The target is a fibronectin type-III domain of human receptor-type tyrosine-protein phosphatase beta. The site lies mostly on beta strands: a stretch from G38 to G43 offers backbone hydrogen-bonding groups, beside a nonpolar patch formed by M33, M35 and M69.

Target sequence: PSPVKDIGISTKANSLLISWSHGSGNVERYRLMLMDKGILVHGGVVDKHATSYAFHGLTPGYLYNLTVMTEAAGLQNYRWKLVRTA

Starting binder, a nanobody (VHH): QVQLQESGGGLVQAGGSLRLSCAASGRTDGLAQMAWFRQTPGKEREFVAAIFFNVGLTLYADSVKGRLTISRGNAKNTVSLQMNVLKPDDTAVYYCAASVLPDGPARIYWGQGTQVTVSS

A model of the two together, with the target as the first chain:
Amino acid sequence: PSPVKDIGISTKANSLLISWSHGSGNVERYRLMLMDKGILVHGGVVDKHATSYAFHGLTPGYLYNLTVMTEAAGLQNYRWKLVRTA
Amino acid sequence: QVQLQESGGGLVQAGGSLRLSCAASGRTDGLAQMAWFRQTPGKEREFVAAIFFNVGLTLYADSVKGRLTISRGNAKNTVSLQMNVLKPDDTAVYYCAASVLPDGPARIYWGQGTQVTVSS
């Protein structure tokens, strides 16, 4: 599967709303991950039709690595961004 | 609750090798990641390496790439850190960490740490 396209981020103090466009190729699911200095602190999985996901309960002012994984047939790809909460 | 047990630390001469191991036990449902951090006195804990259990992803700090390798151990919920070509700068307490995602935000657990000392 290809990575997602056009990751958009709407930022608040305690939450992030993530949006994306589907990439090319087959996708069975998306996996959303937030990491703080290497440690996985939030995550979620959504089905192949989803184009958004919301993280809640975040720490204000923190810099996170947001990684969006695409998974299909035992294969995976990903795209990531750094994002800071308000 | 999750308990983490590190092993394999010790004293080694520069250029030598050590293999650290960490086993997670207890409520391990939802275990998503295990990682190694290290800390020297007077500094914050520093990320070393991580491995994700549900995806084939490993991550490394730039300072250790090519010398340190994280892998899954033979036992369930176990990770190893192979440490090669060790330098005195690698001297630190090495902590195992685990991230568990059963409900809501992750729960983060830490081991007690194992001392690695690299002499010149």

All structures here are models, and the changes in binding are estimates that no experiment has tested. Numbering runs sequentially along each chain. Every replacement is in the binder, and each variant is compared with the reference, the best design so far, beginning with the starting nanobody.

In CDR3, I108 rests against target I39. What does I108->V do?

Result: Computed binding is essentially unchanged, and the reference stays. Valine still reaches I39, suggesting that isoleucine's extra carbon adds little.

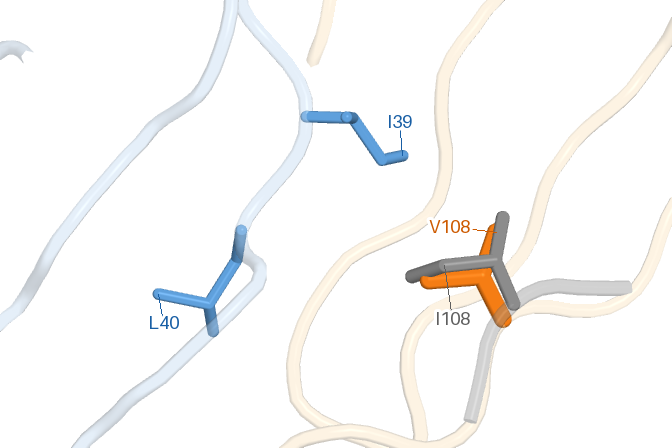
I108->V near target I39 and L40, with the old side chain gray, the new one orange and target residues blue. In every panel, a dashed line is a polar contact in that particular model; some don't hold up in repeat predictions, and the text doesn't count them.

Q33 in CDR1 hydrogen-bonds to the backbone of target G38 and L40 and lies against I39 and L40. A35 grazes target I39, while L101 in CDR3 contacts target L40, H42 and G43. How do Q33->I, A35->I and L101->S fare together?

Result: Computed binding goes down sharply, and the variant cannot be placed reliably. Lost glutamine hydrogen bonds, crowding at 35 or reduced packing at 101 could each contribute.

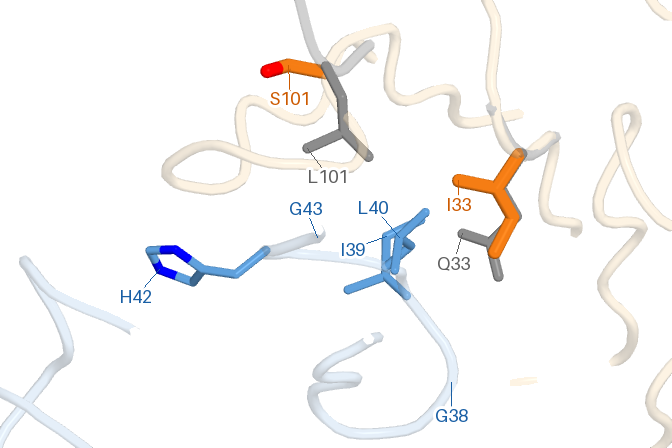
Q33->I and L101->S, overlaid on the reference pose, with target G38, I39, L40, H42 and G43.

A32 in CDR1 only just reaches target L40. What follows from A32->I?

Result: Computed binding goes down. Isoleucine packs against L40, and the backbone of binder V55 gains a hydrogen bond to target Q76, so the contacts do not explain the decline.

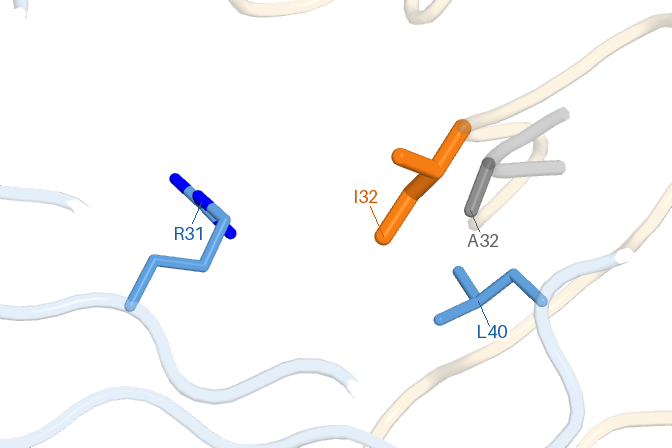
A32->I with target R31 and L40.

F52 in CDR2 lies against target M33, M35 and L40. In CDR3, A106 touches target V41 and shares a backbone hydrogen bond with it, and I108 meets target I39. What happens with F52->L, A106->F and I108->M?

Result: There is a large drop in computed binding, with no dependable pose. Losing the ring at 52 or adding one at 106 may spoil the fit, but the replacements cannot be judged separately.

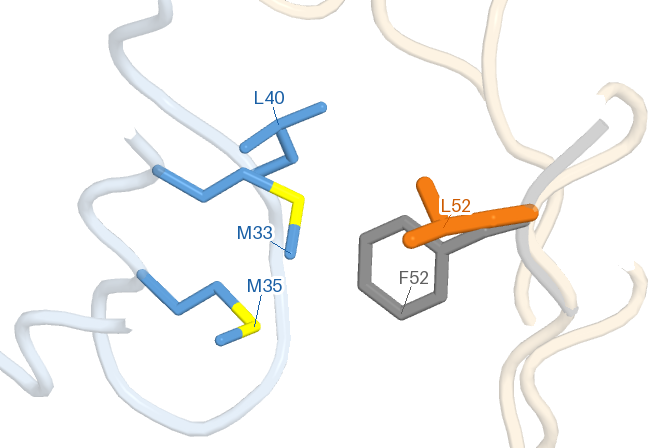
F52->L, overlaid on the reference pose, with target M33, M35 and L40.

A50 and G56 in CDR2 and A97 in CDR3 brush target G38, Q76 and I39, respectively. How does the design respond to A50->T, G56->N and A97->Y?

Result: Computed binding falls steeply, and the binder's placement is uncertain. All three residues grow, so crowding is a plausible cause.

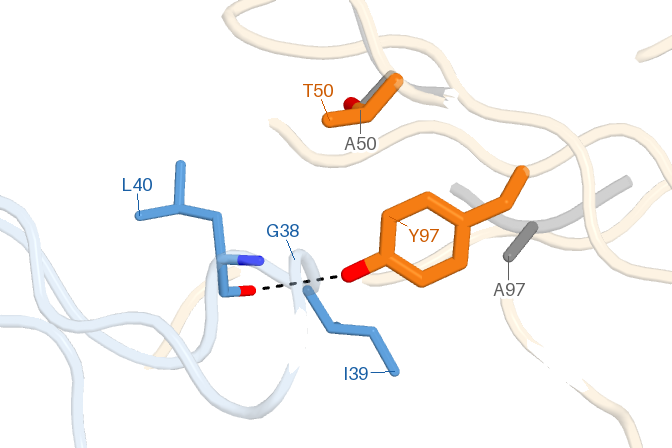
A97->Y and A50->T with target G38, I39 and L40.

Q33 bonds to the target backbone at G38 and L40 while packing against I39 and L40. What does Q33->S do alone?

Result: Computed binding goes far down, and no reliable pose emerges. Serine is also polar, but is probably too short to bridge the two backbone sites or supply the same packing.

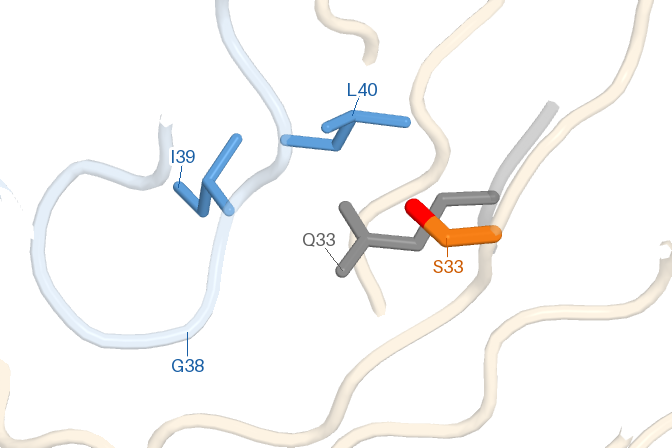
Q33->S with target G38, I39 and L40.

In CDR2, N54 skims target R31, and V55 contacts target M69 and Q76. What is the effect of N54->F with V55->W?

Result: The pair lowers computed binding. F54 still hardly meets R31. W55 spreads over target R31, M33, M69 and Q76, hydrogen-bonding to E71 and, through its backbone, to Q76. These added contacts leave the loss unexplained, though a poorly buried ring at 54 might carry a cost.

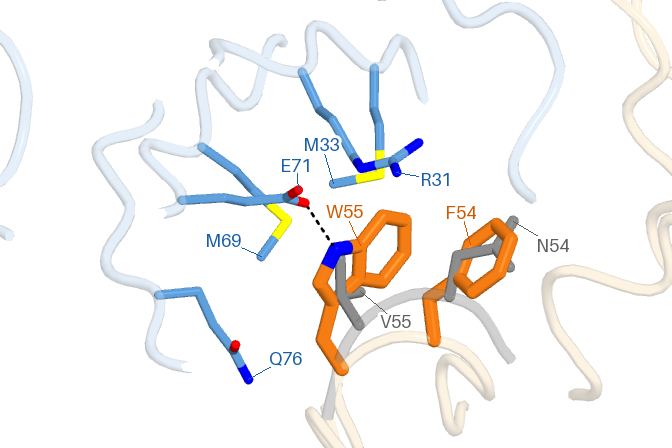
V55->W and N54->F with target R31, M33, M69, E71 and Q76.

G56 lightly touches target Q76. S99 sits against target L40 and hydrogen-bonds to its backbone, and L101 covers target L40, H42 and G43. Where do G56->S, S99->V and L101->S lead?

Result: Computed binding goes down. The S56 backbone bonds to Q76 and binder L59 meets target G38, but V99 loses the hydrogen bond and S101 scarcely reaches the target. Binder Q33 and F52 also stop packing against target L40, as does I108 against target I39. A looser hold on this strand probably outweighs the gains.

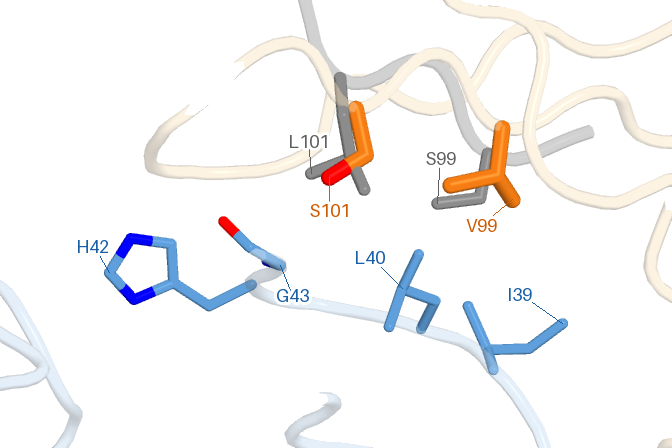
L101->S and S99->V with target I39, L40, H42 and G43.

Along CDR2, V55 contacts target M69 and Q76, G56 grazes target Q76, and L57 grazes target M33 and Y78. What comes of V55->I, G56->P and L57->F?

Result: Computed binding goes up, and this variant becomes the reference. I55 lies against target R31, M33 and M69, P56 meets Q76 through packing and a backbone hydrogen bond, and F57 settles onto M33 and Y78. Binder L59 takes over from F52 at target M35. Fuller coverage of the nonpolar patch and a loop stiffened by proline may both help, though no single replacement can be credited.

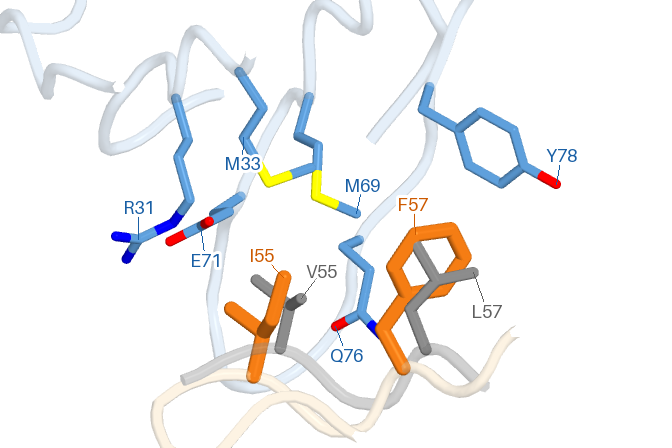
V55->I and L57->F with target R31, M33, M69, E71, Q76 and Y78.

I55 now touches target R31, M33 and M69. How does I55->Y compare?

Result: Tyrosine brings computed binding down. It touches the same residues, so the contacts give no clear reason; a compact aliphatic side chain may simply fit better than a ring.

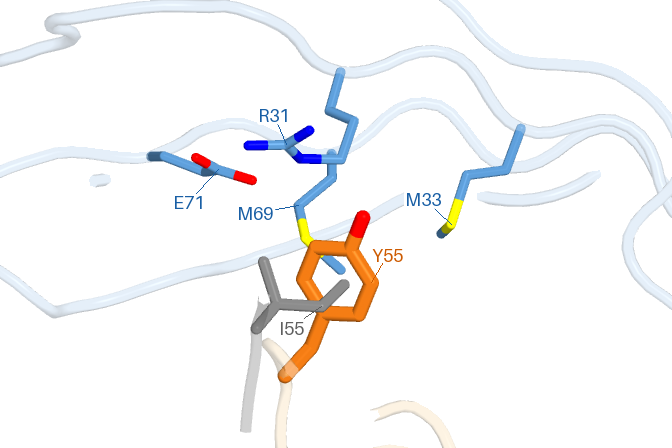
I55->Y with target R31, M33, M69 and E71.

A50 makes only glancing contact with target G38. What does A50->T do by itself?

Result: Computed binding drops sharply. Threonine packs against G38 and hydrogen-bonds to its backbone, and other contacts form, including a backbone bond between binder G104 and target G43. However, I55 leaves target R31, P56 loses its bond to target Q76, and L59 leaves target M35. The branched side chain may push CDR2 out of its preferred position.

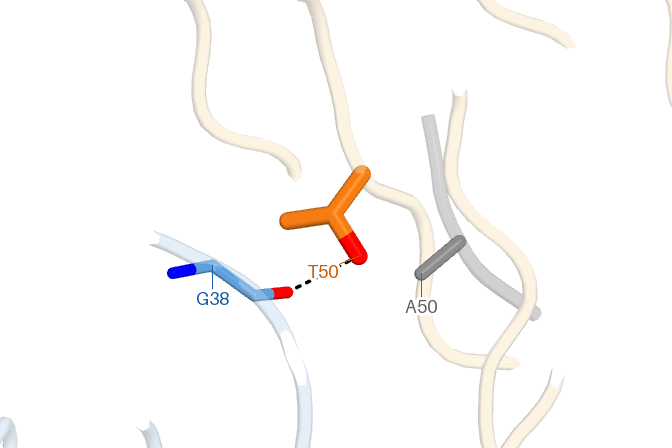
A50->T with target G38.

N54 sits at the edge of contact with target R31. What happens with N54->E?

Result: Computed binding rises, and E54 joins the reference. Glutamate forms a salt bridge with R31, so its greater reach and negative charge are the likely reasons.

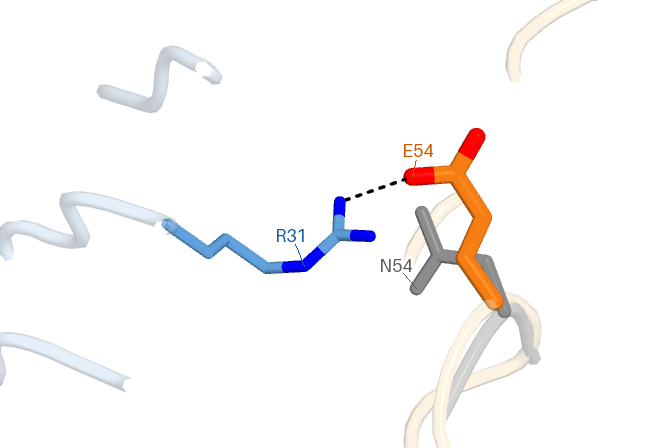
N54->E with target R31.

A35 brushes target I39, and I55 rests on target R31 and M69. How do A35->D and I55->T fare?

Result: Computed binding goes down by a wide margin, leaving no trustworthy pose. Aspartate may bury an unpaired charge beside I39, while threonine offers less nonpolar surface. Either could be responsible.

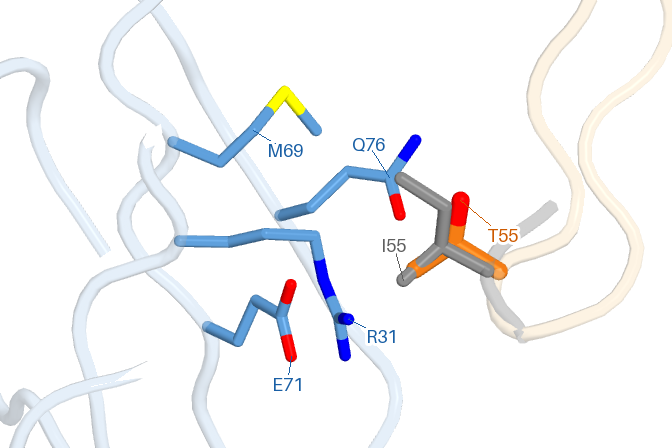
I55->T, overlaid on the reference pose, with target R31, M69, E71 and Q76.

Q33 hydrogen-bonds to target G38 and L40, L59 in CDR2 touches target M35, and I108 touches target I39. What follows from Q33->L, L59->V and I108->V?

Result: The loss in computed binding is large, and the binder shifts. Both valines keep their partners, but L33 packs against target M35, G38 and L40 without hydrogen bonds. Binder E54 loses its salt bridge and ends up near the like charge of target E71. Removing the glutamine anchor plausibly permits the shift, although this variant does not isolate it.

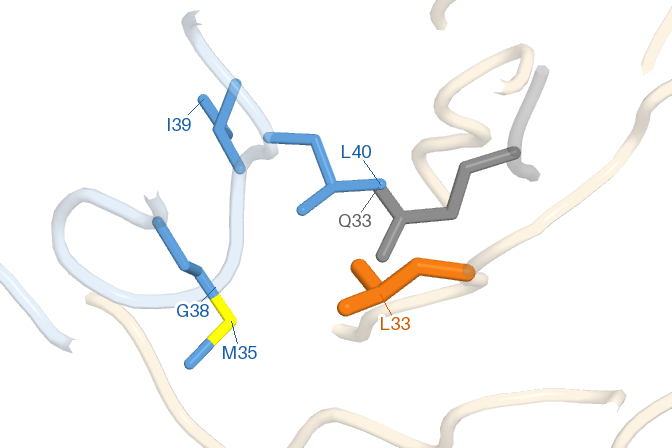
Q33->L with target M35, G38, I39 and L40.

With Q33 bonded to target G38 and L40, E54 paired with target R31, and L59 against target M35, what do Q33->W, E54->V and L59->R do?

Result: Computed binding goes down as the pose moves. W33 keeps the hydrogen bond to G38 but not to L40, V54 meets target M33 and M69, and R59 meets target G38. New CDR3 packing apparently fails to repay the losses, which include the salt bridge and the bond from P56 to target Q76.

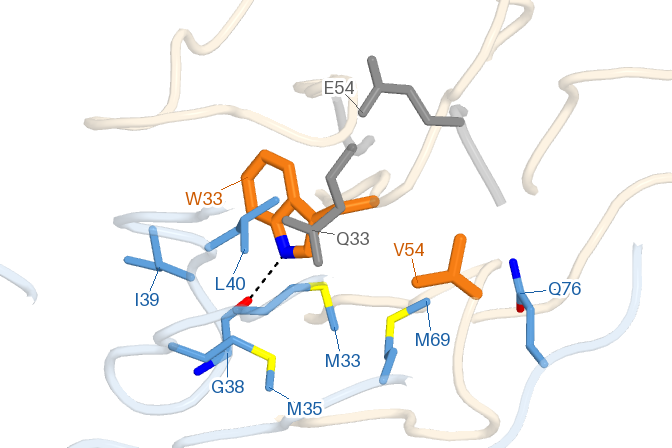
Q33->W and E54->V with target M33, M35, G38, I39, L40, M69 and Q76.

F52 contacts target M33 and L40, F57 covers target M33, M69 and Y78, and S99 bonds to the backbone of target L40. What is the effect of F52->W, F57->M and S99->A?

Result: Together they lower computed binding. W52 lies on target M33 and M35, M57 retains only M33, and A99 touches L40 without a hydrogen bond. Binder P56 also loses its bond to target Q76. Thinner packing at 57 and the missing bonds are plausible causes.

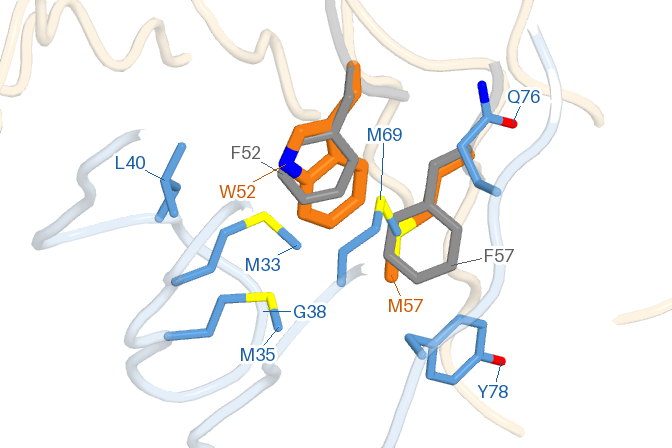
F52->W and F57->M with target M33, M35, G38, L40, M69, Q76 and Y78.

F52 rests on target M33 and L40, and P105 in CDR3 on target H42. How does F52->W with P105->R compare?

Result: Computed binding goes up, and both replacements enter the reference. W52 contacts target M33 and M35, while R105 stays against H42 and hydrogen-bonds to the backbone of target G57. Target G43 gains packing from binder L101 and a backbone bond with binder G104. The broad indole may suit the flexible methionines, and CDR3 may settle better along the strand, but each replacement's share is unknown.

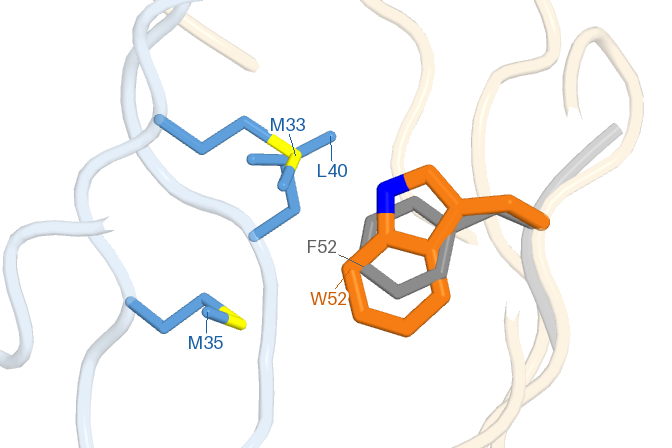
F52->W with target M33, M35 and L40.

P56 packs against and bonds to target Q76, S99 does likewise with target L40, and G104 pairs its backbone with that of target G43. What comes of P56->I, S99->T and G104->D?

Result: Computed binding declines. Those hydrogen bonds survive and the D104 backbone adds one to target H42, but I56 no longer packs against Q76, nor binder Q33 against target I39. Giving up proline's rigidity or glycine's freedom may also matter.

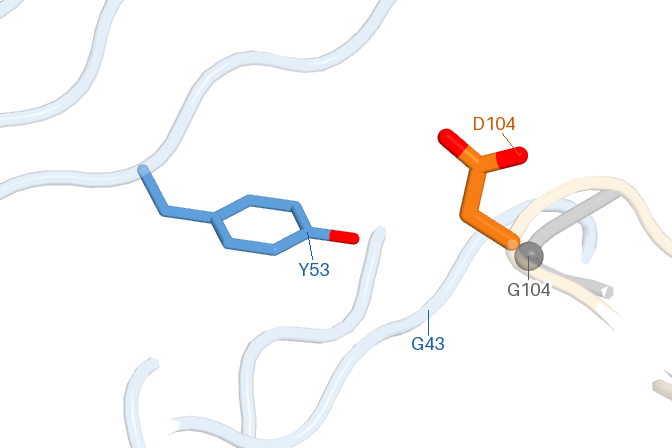
G104->D with target G43 and Y53.

A106 lies against target V41, their backbones joined by a hydrogen bond. What does A106->L do?

Result: Leucine sends computed binding down. It contacts target L40, V41 and H42, but the backbone bond to V41 disappears, as does the one from binder G104 to target G43. Binder L101 also leaves target H42 and G43. The added bulk probably pries CDR3 off the strand.

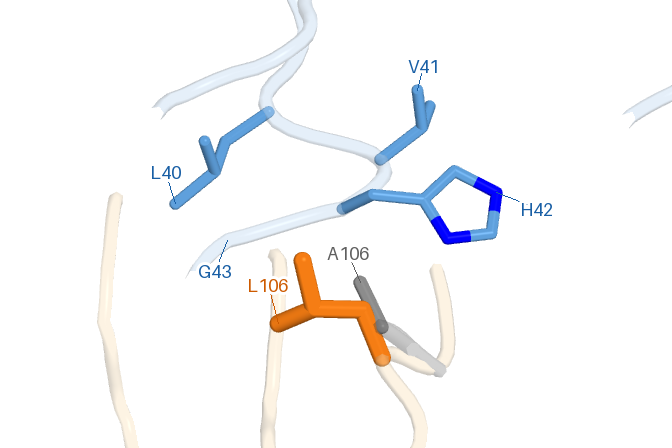
A106->L with target L40, V41, H42 and G43.

The best design overall carries F52->W, N54->E, V55->I, G56->P, L57->F and P105->R. Its computed binding is far above that of the starting nanobody, and its interface is predicted with confidence.

Final sequence: QVQLQESGGGLVQAGGSLRLSCAASGRTDGLAQMAWFRQTPGKEREFVAAIWFEIPFTLYADSVKGRLTISRGNAKNTVSLQMNVLKPDDTAVYYCAASVLPDGRARIYWGQGTQVTVSS

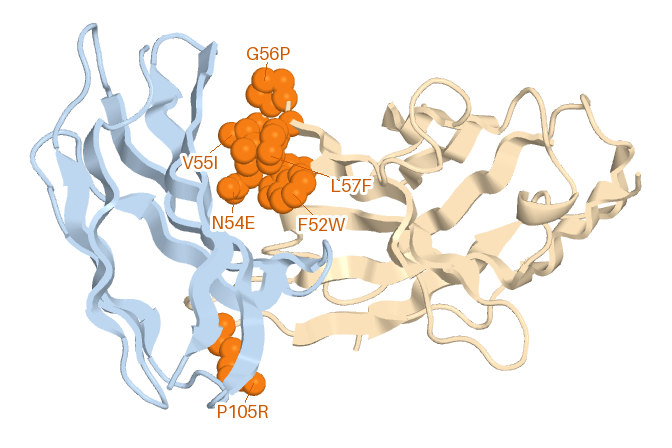
The whole final complex, with the target pale blue, the binder pale orange and side chains that differ from the start shown as orange spheres.

Against this target, the predictions favor a binder that hydrogen-bonds to the backbone from G38 to G43. On the binder, that means glutamine at 33, serine at 99, and small residues at 104 and 106 that let CDR3 lie close. Binder F37, F47, L101 and I108 supply nonpolar packing along the same stretch, with valine about as good at 108. Arginine at 105, tested only together with W52, extends the contact to target G57.

Over the target's methionine patch and neighboring Q76 and Y78, the favored CDR2 combines aromatic side chains at 52 and 57 with isoleucine at 55 and proline at 56, preferences drawn largely from grouped replacements. Glutamate at 54, facing target R31, improves computed binding on its own.

The predictions argue against enlarging the binder's alanines at 32, 50 and 106, placing a ring at 55, or giving up Q33. Extra contacts alone are a poor guide, since computed binding tends to go down when they come at the expense of existing hydrogen bonds to the target's backbone.